# Editing a minibinder against a Nitrincola winged helix-turn-helix protein

The target is a winged helix-turn-helix domain-containing protein from Nitrincola, or possibly one domain of it.

Target sequence: MTDTYHSTDLSLTAQRSRLLKHFVIIGHVSTIEARDELNIMHPAGRVMELRDAGFIIPMVWEWQDDHNGRPHKIGRYHYFGARACLRKRLAEVLA

The binding site combines strands and loops with part of a helix. A 94-residue minibinder meets it with its first and fourth helices.

Starting design: SRLKRMLEIFVYYMKKIAKESGNKVVEKFVKIFEKLTKSNDKKALRALLKFLAKLLKRIKRRYRNKKDKPDLIQLVDELLAMIEALLEEIEERQ

Backbone model:
């Protein structure tokens, strides 16, 4: 049975699915973008869960100014793909 | 290109490990990878990534029983995962 995904759905499964779809299509997301645009409450936790599942998602720090012009370090996650064992399982499930 | 962007992020991580570990061998690899990224030499890149993966696995094995370096082991694991993705990307884009 296929779950339905909506931007307002806050279940952890829905959040991980939205995040993974974004990674496949766009290739990266900042923590701010994940919260504001993908409605993901705790992006680091969702990324850790995807990494545990076999997805390769390194993070890079980048500088962004806040509303007062003060620089802050913001994490940006980049999607490298899936490990070989996960890719094999995904191909079998999607076949 | 996707491979170029992945290499830039990989070099970023290599620089972090070089600073955190103080390891001069890692610093030399950073310089070599920066040159190879510009040269577009996929055959040399593949060979260097495979060699680095063997070195990182040896480092991981050496420090696995020393619980005072858990952050180093995690960084090595992240590099190994990125090498796997890089090698796959090279093979797909030949």
């Amino acid at each position: 049975m296929t779950d339905t995904y909506h931007s307002t759905d806050l279940s952890l499964t829905a959040q991980r699915s939205r995040l993974l779809k974004h990674f496949v299509i766009i290739g990266h997301v900042s923590t701010i973008e994940a919260r504001d645009e993908l409605n993901i409450m705790h992006p680091a936790g969702r990324v850790m869960e995807l990494r545990d599942a076999g997805f390769i998602i390194p993070m890079v720090w980048e500088w962004q100014d806040d509303h007062n012009g003060r620089p802050h370090k913001i994490g940006r996650y980049h999607y490298f793909g899936a490990r070989a064992c996960l890719r094999k399982r995904l191909a079998e499930v999607l076949a | 290109s996707r491979l170029k962007r992945m290499l830039e992020i990989f070099v970023y991580y290599m620089k972090k490990i070089a600073k955190e570990s103080g390891n001069k061998v890692v610093e030399k690899f950073v310089k070599i990878f920066e040159k190879l990224t510009k040269s577009n030499d996929k055959k040399a890149l593949r060979a260097l990534l495979k060699f680095l993966a063997k070195l990182l696995k040896r480092i991981k094995r050496r420090y696995r029983n020393k619980k005072d370096k858990p952050d180093l082991i995690q960084l090595v694991d992240e590099l190994l995962a990125m090498i796997e993705a890089l090698l796959e990307e090279i093979e797909e884009r030949q």

On the target, the site includes Met59, Val60, Trp61 and His78 in strands, Ile56, Pro58, Phe80 and Arg83 in loops, and Arg87 in a helix.

Every structure and outcome here is computed, and none comes from an assay. Each mutant carries an edit to the binder and is compared with the template, the best design so far.

## 1. K16F

Problem: Binder Lys16, in helix 1, only grazes target Trp61. What happens if it becomes phenylalanine?

Solution: The mutant ranks far lower, and the starting design remains the template. No reliable bound arrangement emerges, so contacts cannot explain the loss. A nearby tryptophan is evidently no guarantee that an aromatic ring will fit.

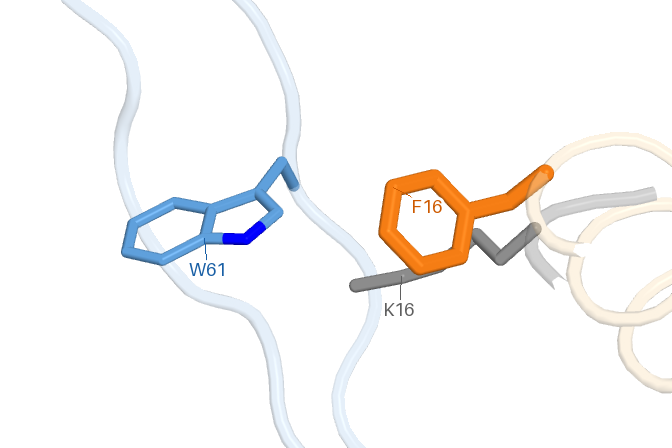
K16F overlaid on the template's pose near target Trp61, with the old side chain gray, the new one orange and the target's residues blue. Here and below, any dashes link polar atoms that lie close in one sampled model; the text follows the consensus of the predictions, so the two can differ.

## 2. Y13P

Problem: Tyr13, in binder helix 1, rests against target Pro58 and Met59 and hydrogen-bonds to the Met59 backbone. How does proline compare?

Solution: Proline is predicted to impair binding severely and is not kept. The binder cannot be placed with confidence. Proline lacks the amide hydrogen that a helix uses for backbone bonding, so it probably distorts helix 1.

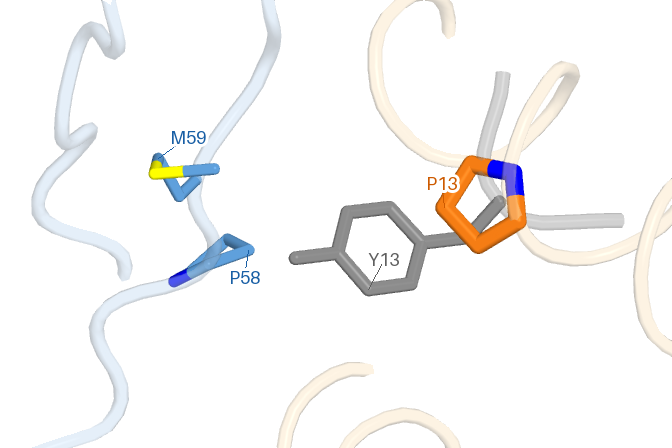
Y13P overlaid on the template's pose, with target Pro58 and Met59.

## 3. A85V

Problem: Binder Ala85, in helix 4, lies against target Phe80. What does the larger valine do here?

Solution: The mutant is predicted to bind worse, so alanine stays. Val85 still meets Phe80 but finds no new partner. Its branched side chain may crowd the ring, and valine also favors a helix less than alanine does.

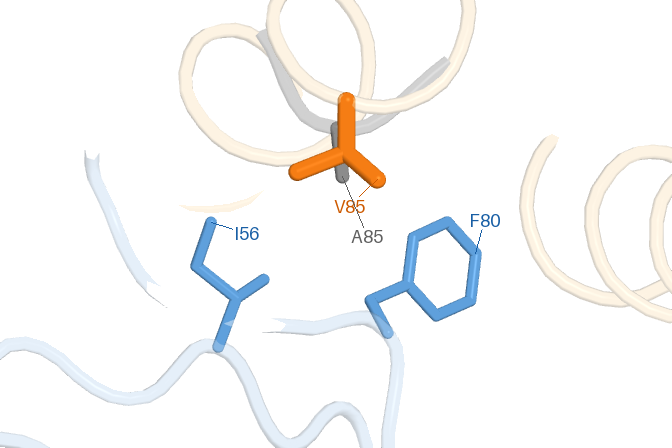
A85V beside target Ile56 and Phe80.

## 4. M6V

Problem: Met6 reaches target Phe80 from binder helix 1. How does valine fare in its place?

Solution: It ranks lower and is dropped. Val6 still touches Phe80, and binder Arg5 gains contact with target His78. However, binder Arg2 loses its hydrogen bond to the Phe80 backbone, while binder Tyr13 and Glu84 lose their packing against target Met59 and Arg83, respectively. Methionine's long, flexible chain may reach the ring without disturbing these other contacts.

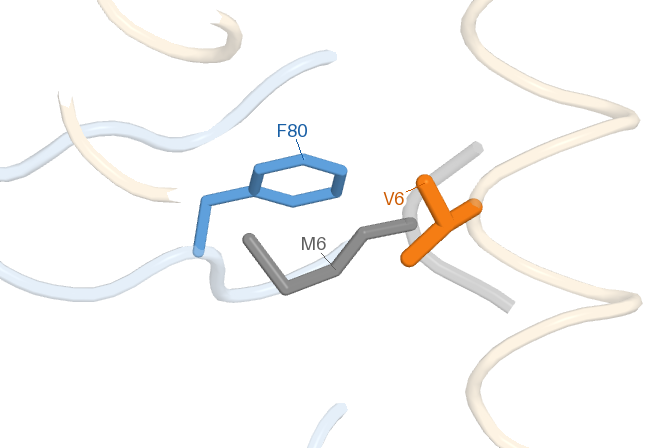
M6V with target Phe80.

## 5. A85L

Problem: Binder Ala85 offers target Phe80 a methyl group. What follows from offering leucine instead?

Solution: This mutant is expected to be a weaker binder, and the template stands. Leu85 touches target Ile56 and Gly81 as well as Phe80, but binder Glu84 no longer lies against target Arg83. Since valine also ranks lower, the likely lesson is that helix 4 sits best with a small residue here, even when a larger one touches more.

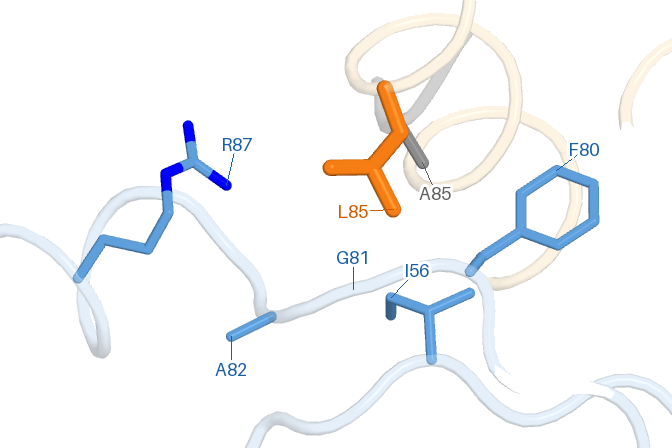
A85L among target Ile56, Phe80, Gly81, Ala82 and Arg87.

## 6. Y12S

Problem: Tyr12, in binder helix 1, covers target Val60. What is the effect of serine?

Solution: The edit is predicted to impair binding and is set aside. Ser12 hardly reaches Val60, and neighboring binder Tyr13 loses its packing against target Met59. A small polar side chain probably leaves exposed a nonpolar surface that the ring shields.

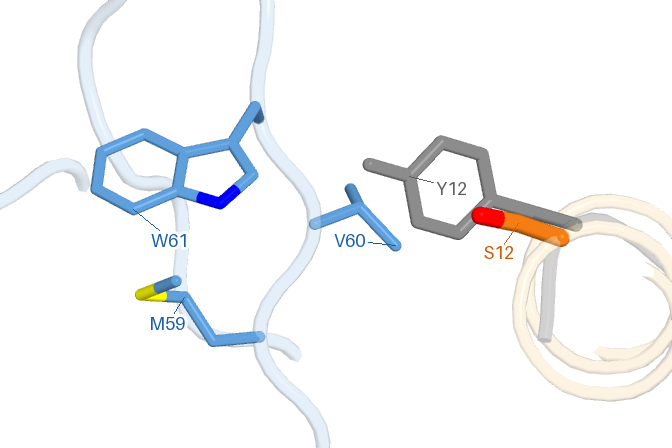
Y12S facing target Met59, Val60 and Trp61.

## 7. Y13V

Problem: Binder Tyr13 contacts target Pro58 and Met59, including a hydrogen bond to the latter's backbone. Where does a valine mutant rank?

Solution: It ranks about level with the template, which is retained. The binder shifts, setting Val13 against target Pro58 and Val60. Binder Tyr12 picks up target His78, and binder Lys16 picks up Val60. Meanwhile, binder Ile9 leaves Pro58 and His78, and binder Arg2 loses its bond to the target Phe80 backbone and approaches the like-charged target Arg87. The gains and losses appear to cancel.

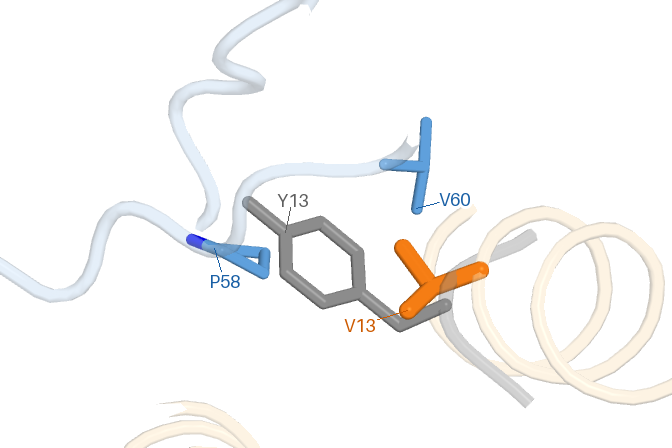
Y13V with target Pro58 and Val60, the template overlaid on the mutant's pose.

## 8. Y13L

Problem: Suppose leucine replaces binder Tyr13, against target Pro58 and Met59. What is expected?

Solution: Worse binding is predicted, so tyrosine stays. Leu13 only brushes those two residues. Binder Glu78 gains a salt bridge to target Arg51, but binder Ala81 parts from target Ile56. Leucine seems to give up tyrosine's contacts without the compensating repacking that valine allows.

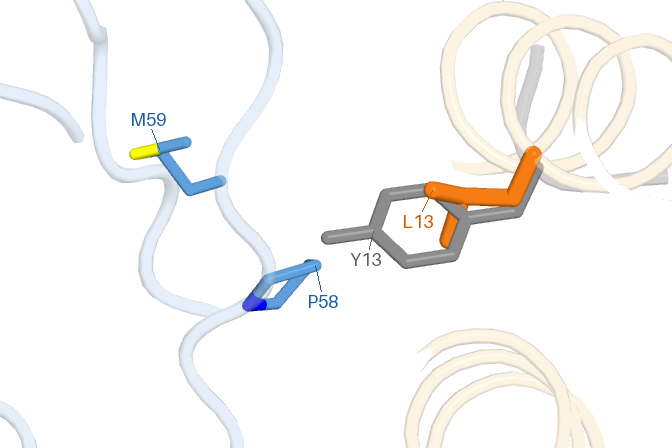
Y13L next to target Pro58 and Met59.

## 9. A81L

Problem: Ala81, in binder helix 4, touches target Ile56. How does leucine perform beside this nonpolar partner?

Solution: The mutant ranks lower and is discarded. The binder moves, and Leu81 meets target Arg51 and Pro58. Binder Ile9 and Tyr13 both lose Pro58, and Tyr13 gives up its bond to the target Met59 backbone while gaining target Val60. Binder Glu78 forms a salt bridge with Arg51, but binder Arg2 nears the positive target Arg87. The added nonpolar bulk probably pushes the binder into a poorer fit.

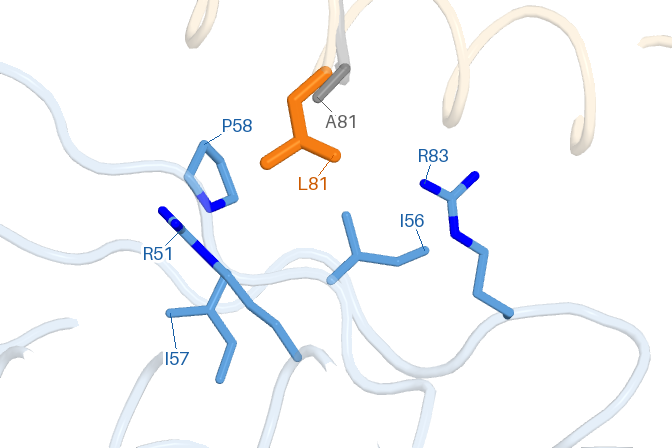
A81L with target Arg51, Ile56, Pro58 and Arg83, the template overlaid on the mutant's pose.

## 10. Y12P

Problem: Binder Tyr12 leans on target Val60. What does proline do at this position?

Solution: A weaker binder is expected, leaving the template unchanged. Pro12 makes no lasting contact with the target. Uncovering Val60 is a likely cost, as with serine, and proline may also strain the helix.

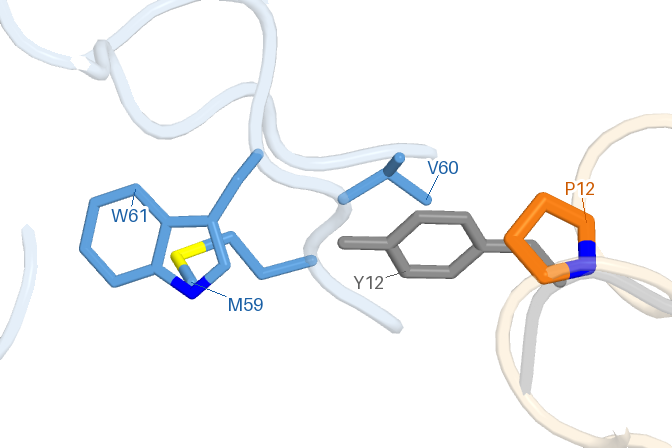
Y12P opposite target Met59, Val60 and Trp61.

## 11. I9L

Problem: Ile9, in binder helix 1, nestles among target Pro58, Val60, His78 and Phe80. How does its isomer leucine compare?

Solution: Leucine ranks far lower and is not adopted. There is no dependable model of the complex to inspect. Isoleucine branches at the beta carbon, next to the backbone, and leucine one carbon farther out, which suggests that shape matters here as well as nonpolar character.

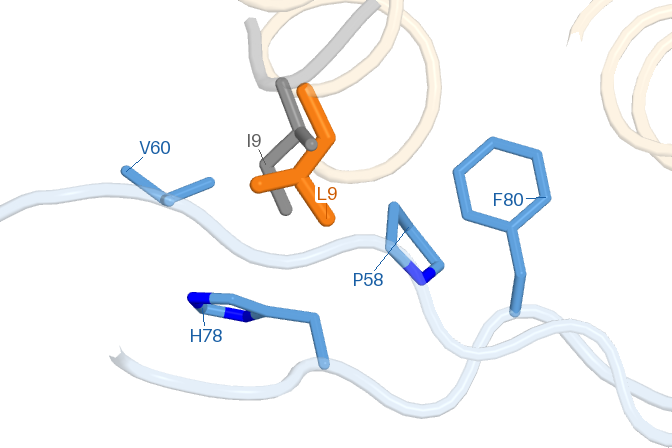
I9L among target Pro58, Val60, His78 and Phe80.

## 12. M82A

Problem: Met82, in binder helix 4, spans target Pro58 and Phe80. What happens with alanine?

Solution: The mutant is predicted to bind much worse, so methionine remains. Its position on the target is uncertain. A methyl group presumably cannot fill the space between the two rings, leaving a gap in the nonpolar interface.

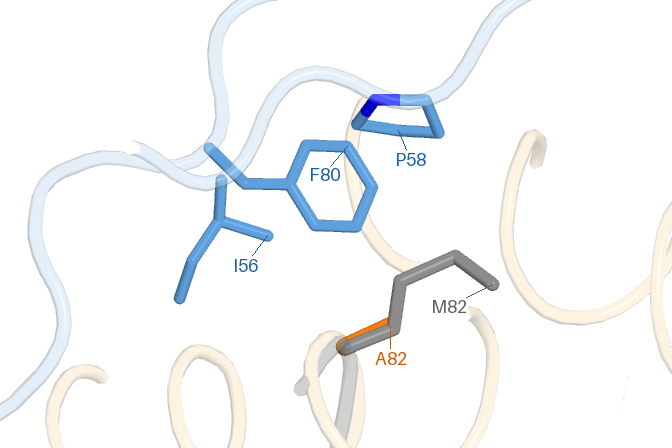
M82A with target Ile56, Pro58 and Phe80.

## 13. A81D

Problem: Binder Ala81 sits against target Ile56. What is the effect of a negatively charged aspartate?

Solution: The edit is predicted to improve binding, and this mutant becomes the template. Asp81 keeps the Ile56 contact and adds a salt bridge to target Arg83. Unlike leucine, the short acidic side chain seems to exploit a nearby charge without displacing the binder.

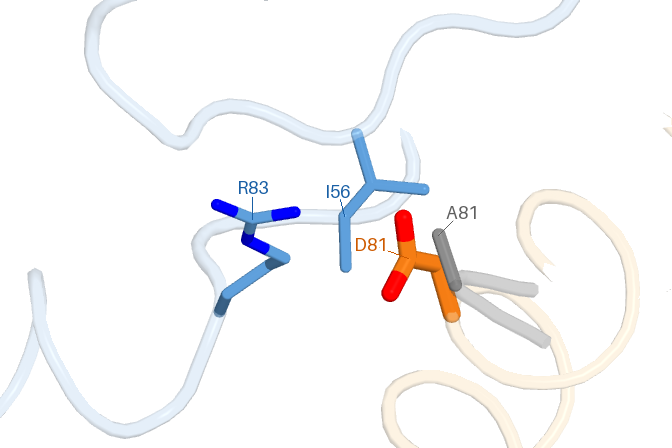
A81D beside target Ile56 and Arg83.

## 14. Y12Q

Problem: In the A81D template, binder Tyr12 still covers target Val60. How does glutamine fare there?

Solution: It ranks lower and is not carried forward. Gln12 does reach Val60, but binder Arg2 loses a hydrogen bond to the target Tyr79 backbone. A flexible polar chain probably covers valine less well than a broad aromatic ring.

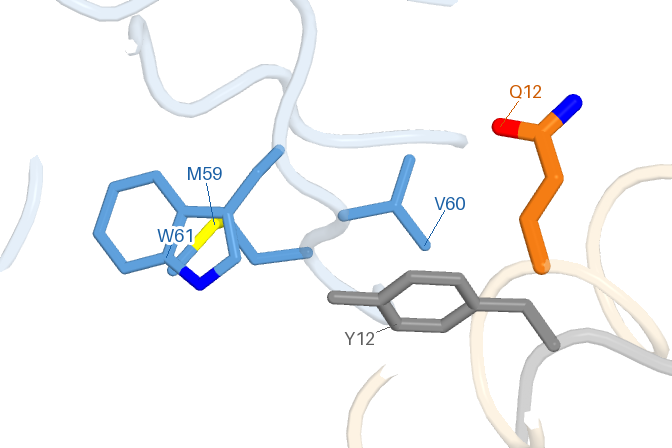
Y12Q near target Met59, Val60 and Trp61.

## 15. I9Q

Problem: Target Pro58, Val60, His78 and Phe80 surround binder Ile9. What if it becomes glutamine?

Solution: A far weaker binder is expected, and the template holds. No trustworthy placement is found. Burying an amide in these largely nonpolar surroundings would likely cost hydrogen bonds to water without replacing them.

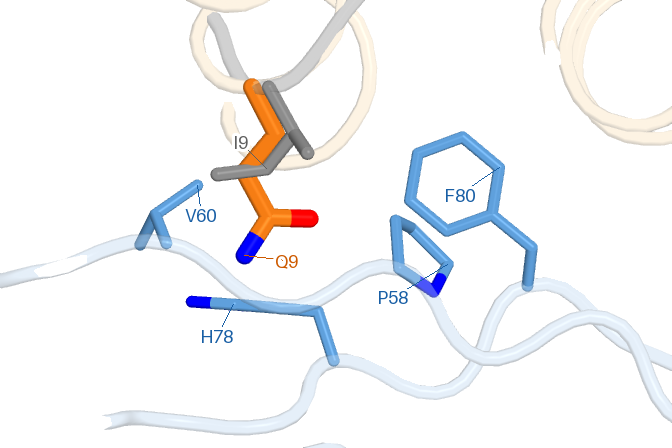
I9Q overlaid on the template's pose, with target Pro58, Val60, His78 and Phe80.

## 16. I9L

Problem: With Asp81 in the binder, Ile9 contacts the same target residues: Pro58, Val60, His78 and Phe80. How does leucine rank in this background?

Solution: Again it ranks far lower and is dropped. The bound arrangement remains unresolved, suggesting that the added salt bridge cannot make up for a mismatched shape at position 9.

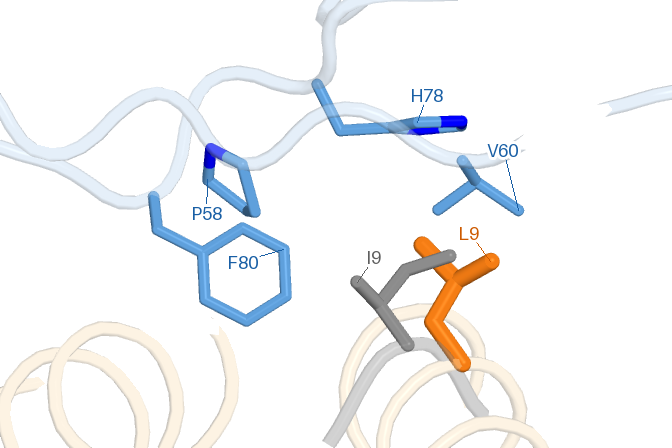
I9L with target Pro58, Val60, His78 and Phe80.

## 17. I9V

Problem: Valine is one carbon smaller than binder Ile9, which lies between target Pro58, Val60, His78 and Phe80. What does this exchange do?

Solution: The mutant is predicted to bind better, making I9V+A81D the template. Val9 keeps the same partners, so the contacts alone do not explain the gain. Valine shares isoleucine's beta branch, which leucine and glutamine lack, and may fit the space with less crowding.

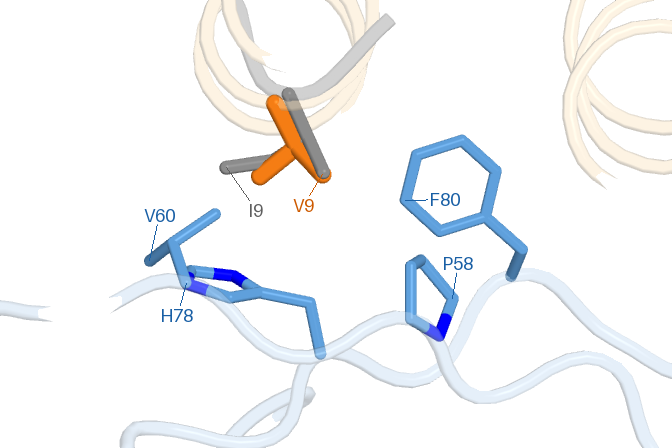
I9V amid target Pro58, Val60, His78 and Phe80.

## 18. P70K

Problem: Pro70, in binder helix 4, has no persistent contact with the target. What does lysine bring?

Solution: Predicted binding is essentially unchanged, and the edit is not kept. Lys70 finds no stable partner either, probably because it lies too far from the site.

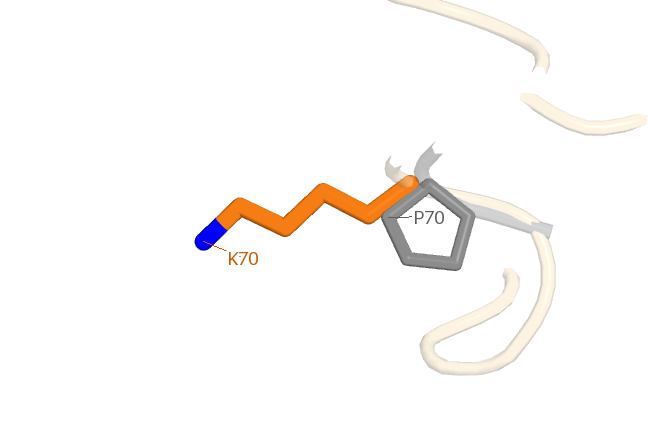
P70K, with no target residue near enough to draw.

## 19. S39A

Problem: Ser39, in a binder loop, does not consistently touch the target. How does alanine compare?

Solution: The two rank about equally, so the template stays. Ala39 is likewise out of contact, and the serine hydroxyl appears to matter little to the interface.

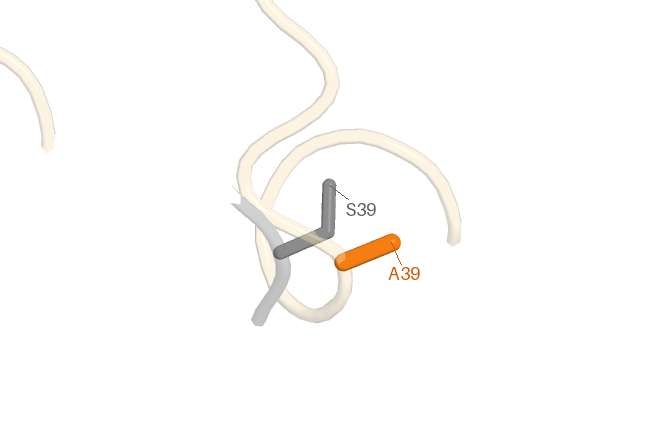
S39A, with no target residue within drawing range.

## What this target wants from a binder

The best design overall is I9V+A81D, which ranks far higher than the start and has a confidently predicted interface.

Final design: SRLKRMLEVFVYYMKKIAKESGNKVVEKFVKIFEKLTKSNDKKALRALLKFLAKLLKRIKRRYRNKKDKPDLIQLVDELLDMIEALLEEIEERQ

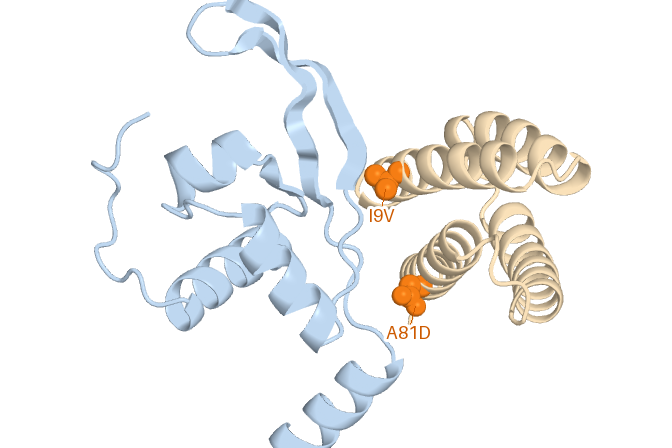
The whole final complex, with the target pale blue, the binder pale orange and the side chains of I9V+A81D as orange spheres.

The predictions favor a closely fitted nonpolar center over target Pro58, Val60, His78 and Phe80. Binder position 9 does best with a beta-branched side chain, valine ahead of isoleucine. Around target Phe80, long methionines suit binder positions 6 and 82, and a small alanine suits 85. Tyrosine is preferred at binder position 12 to cover target Val60. At 13, tyrosine bonds to the target Met59 backbone, although valine ranks similarly in a shifted arrangement.

At the edge, the predictions favor acidic side chains facing the target's arginines. Binder Asp81 pairs with target Arg83, and binder Glu84 and Glu88 with target Arg87. Binder Arg2 also bonds to the backbone of target Tyr79 and Phe80, while binder Arg5 lies against target His28 and His78. Of these edge positions, only 81 is tested by an edit.

The predictions disfavor, in the binder, leucine or glutamine at 9, proline at 12 or 13, serine or glutamine at 12, leucine at 13 or 81, and phenylalanine at 16. They also argue against shortening Met6 or Met82 and against enlarging Ala85.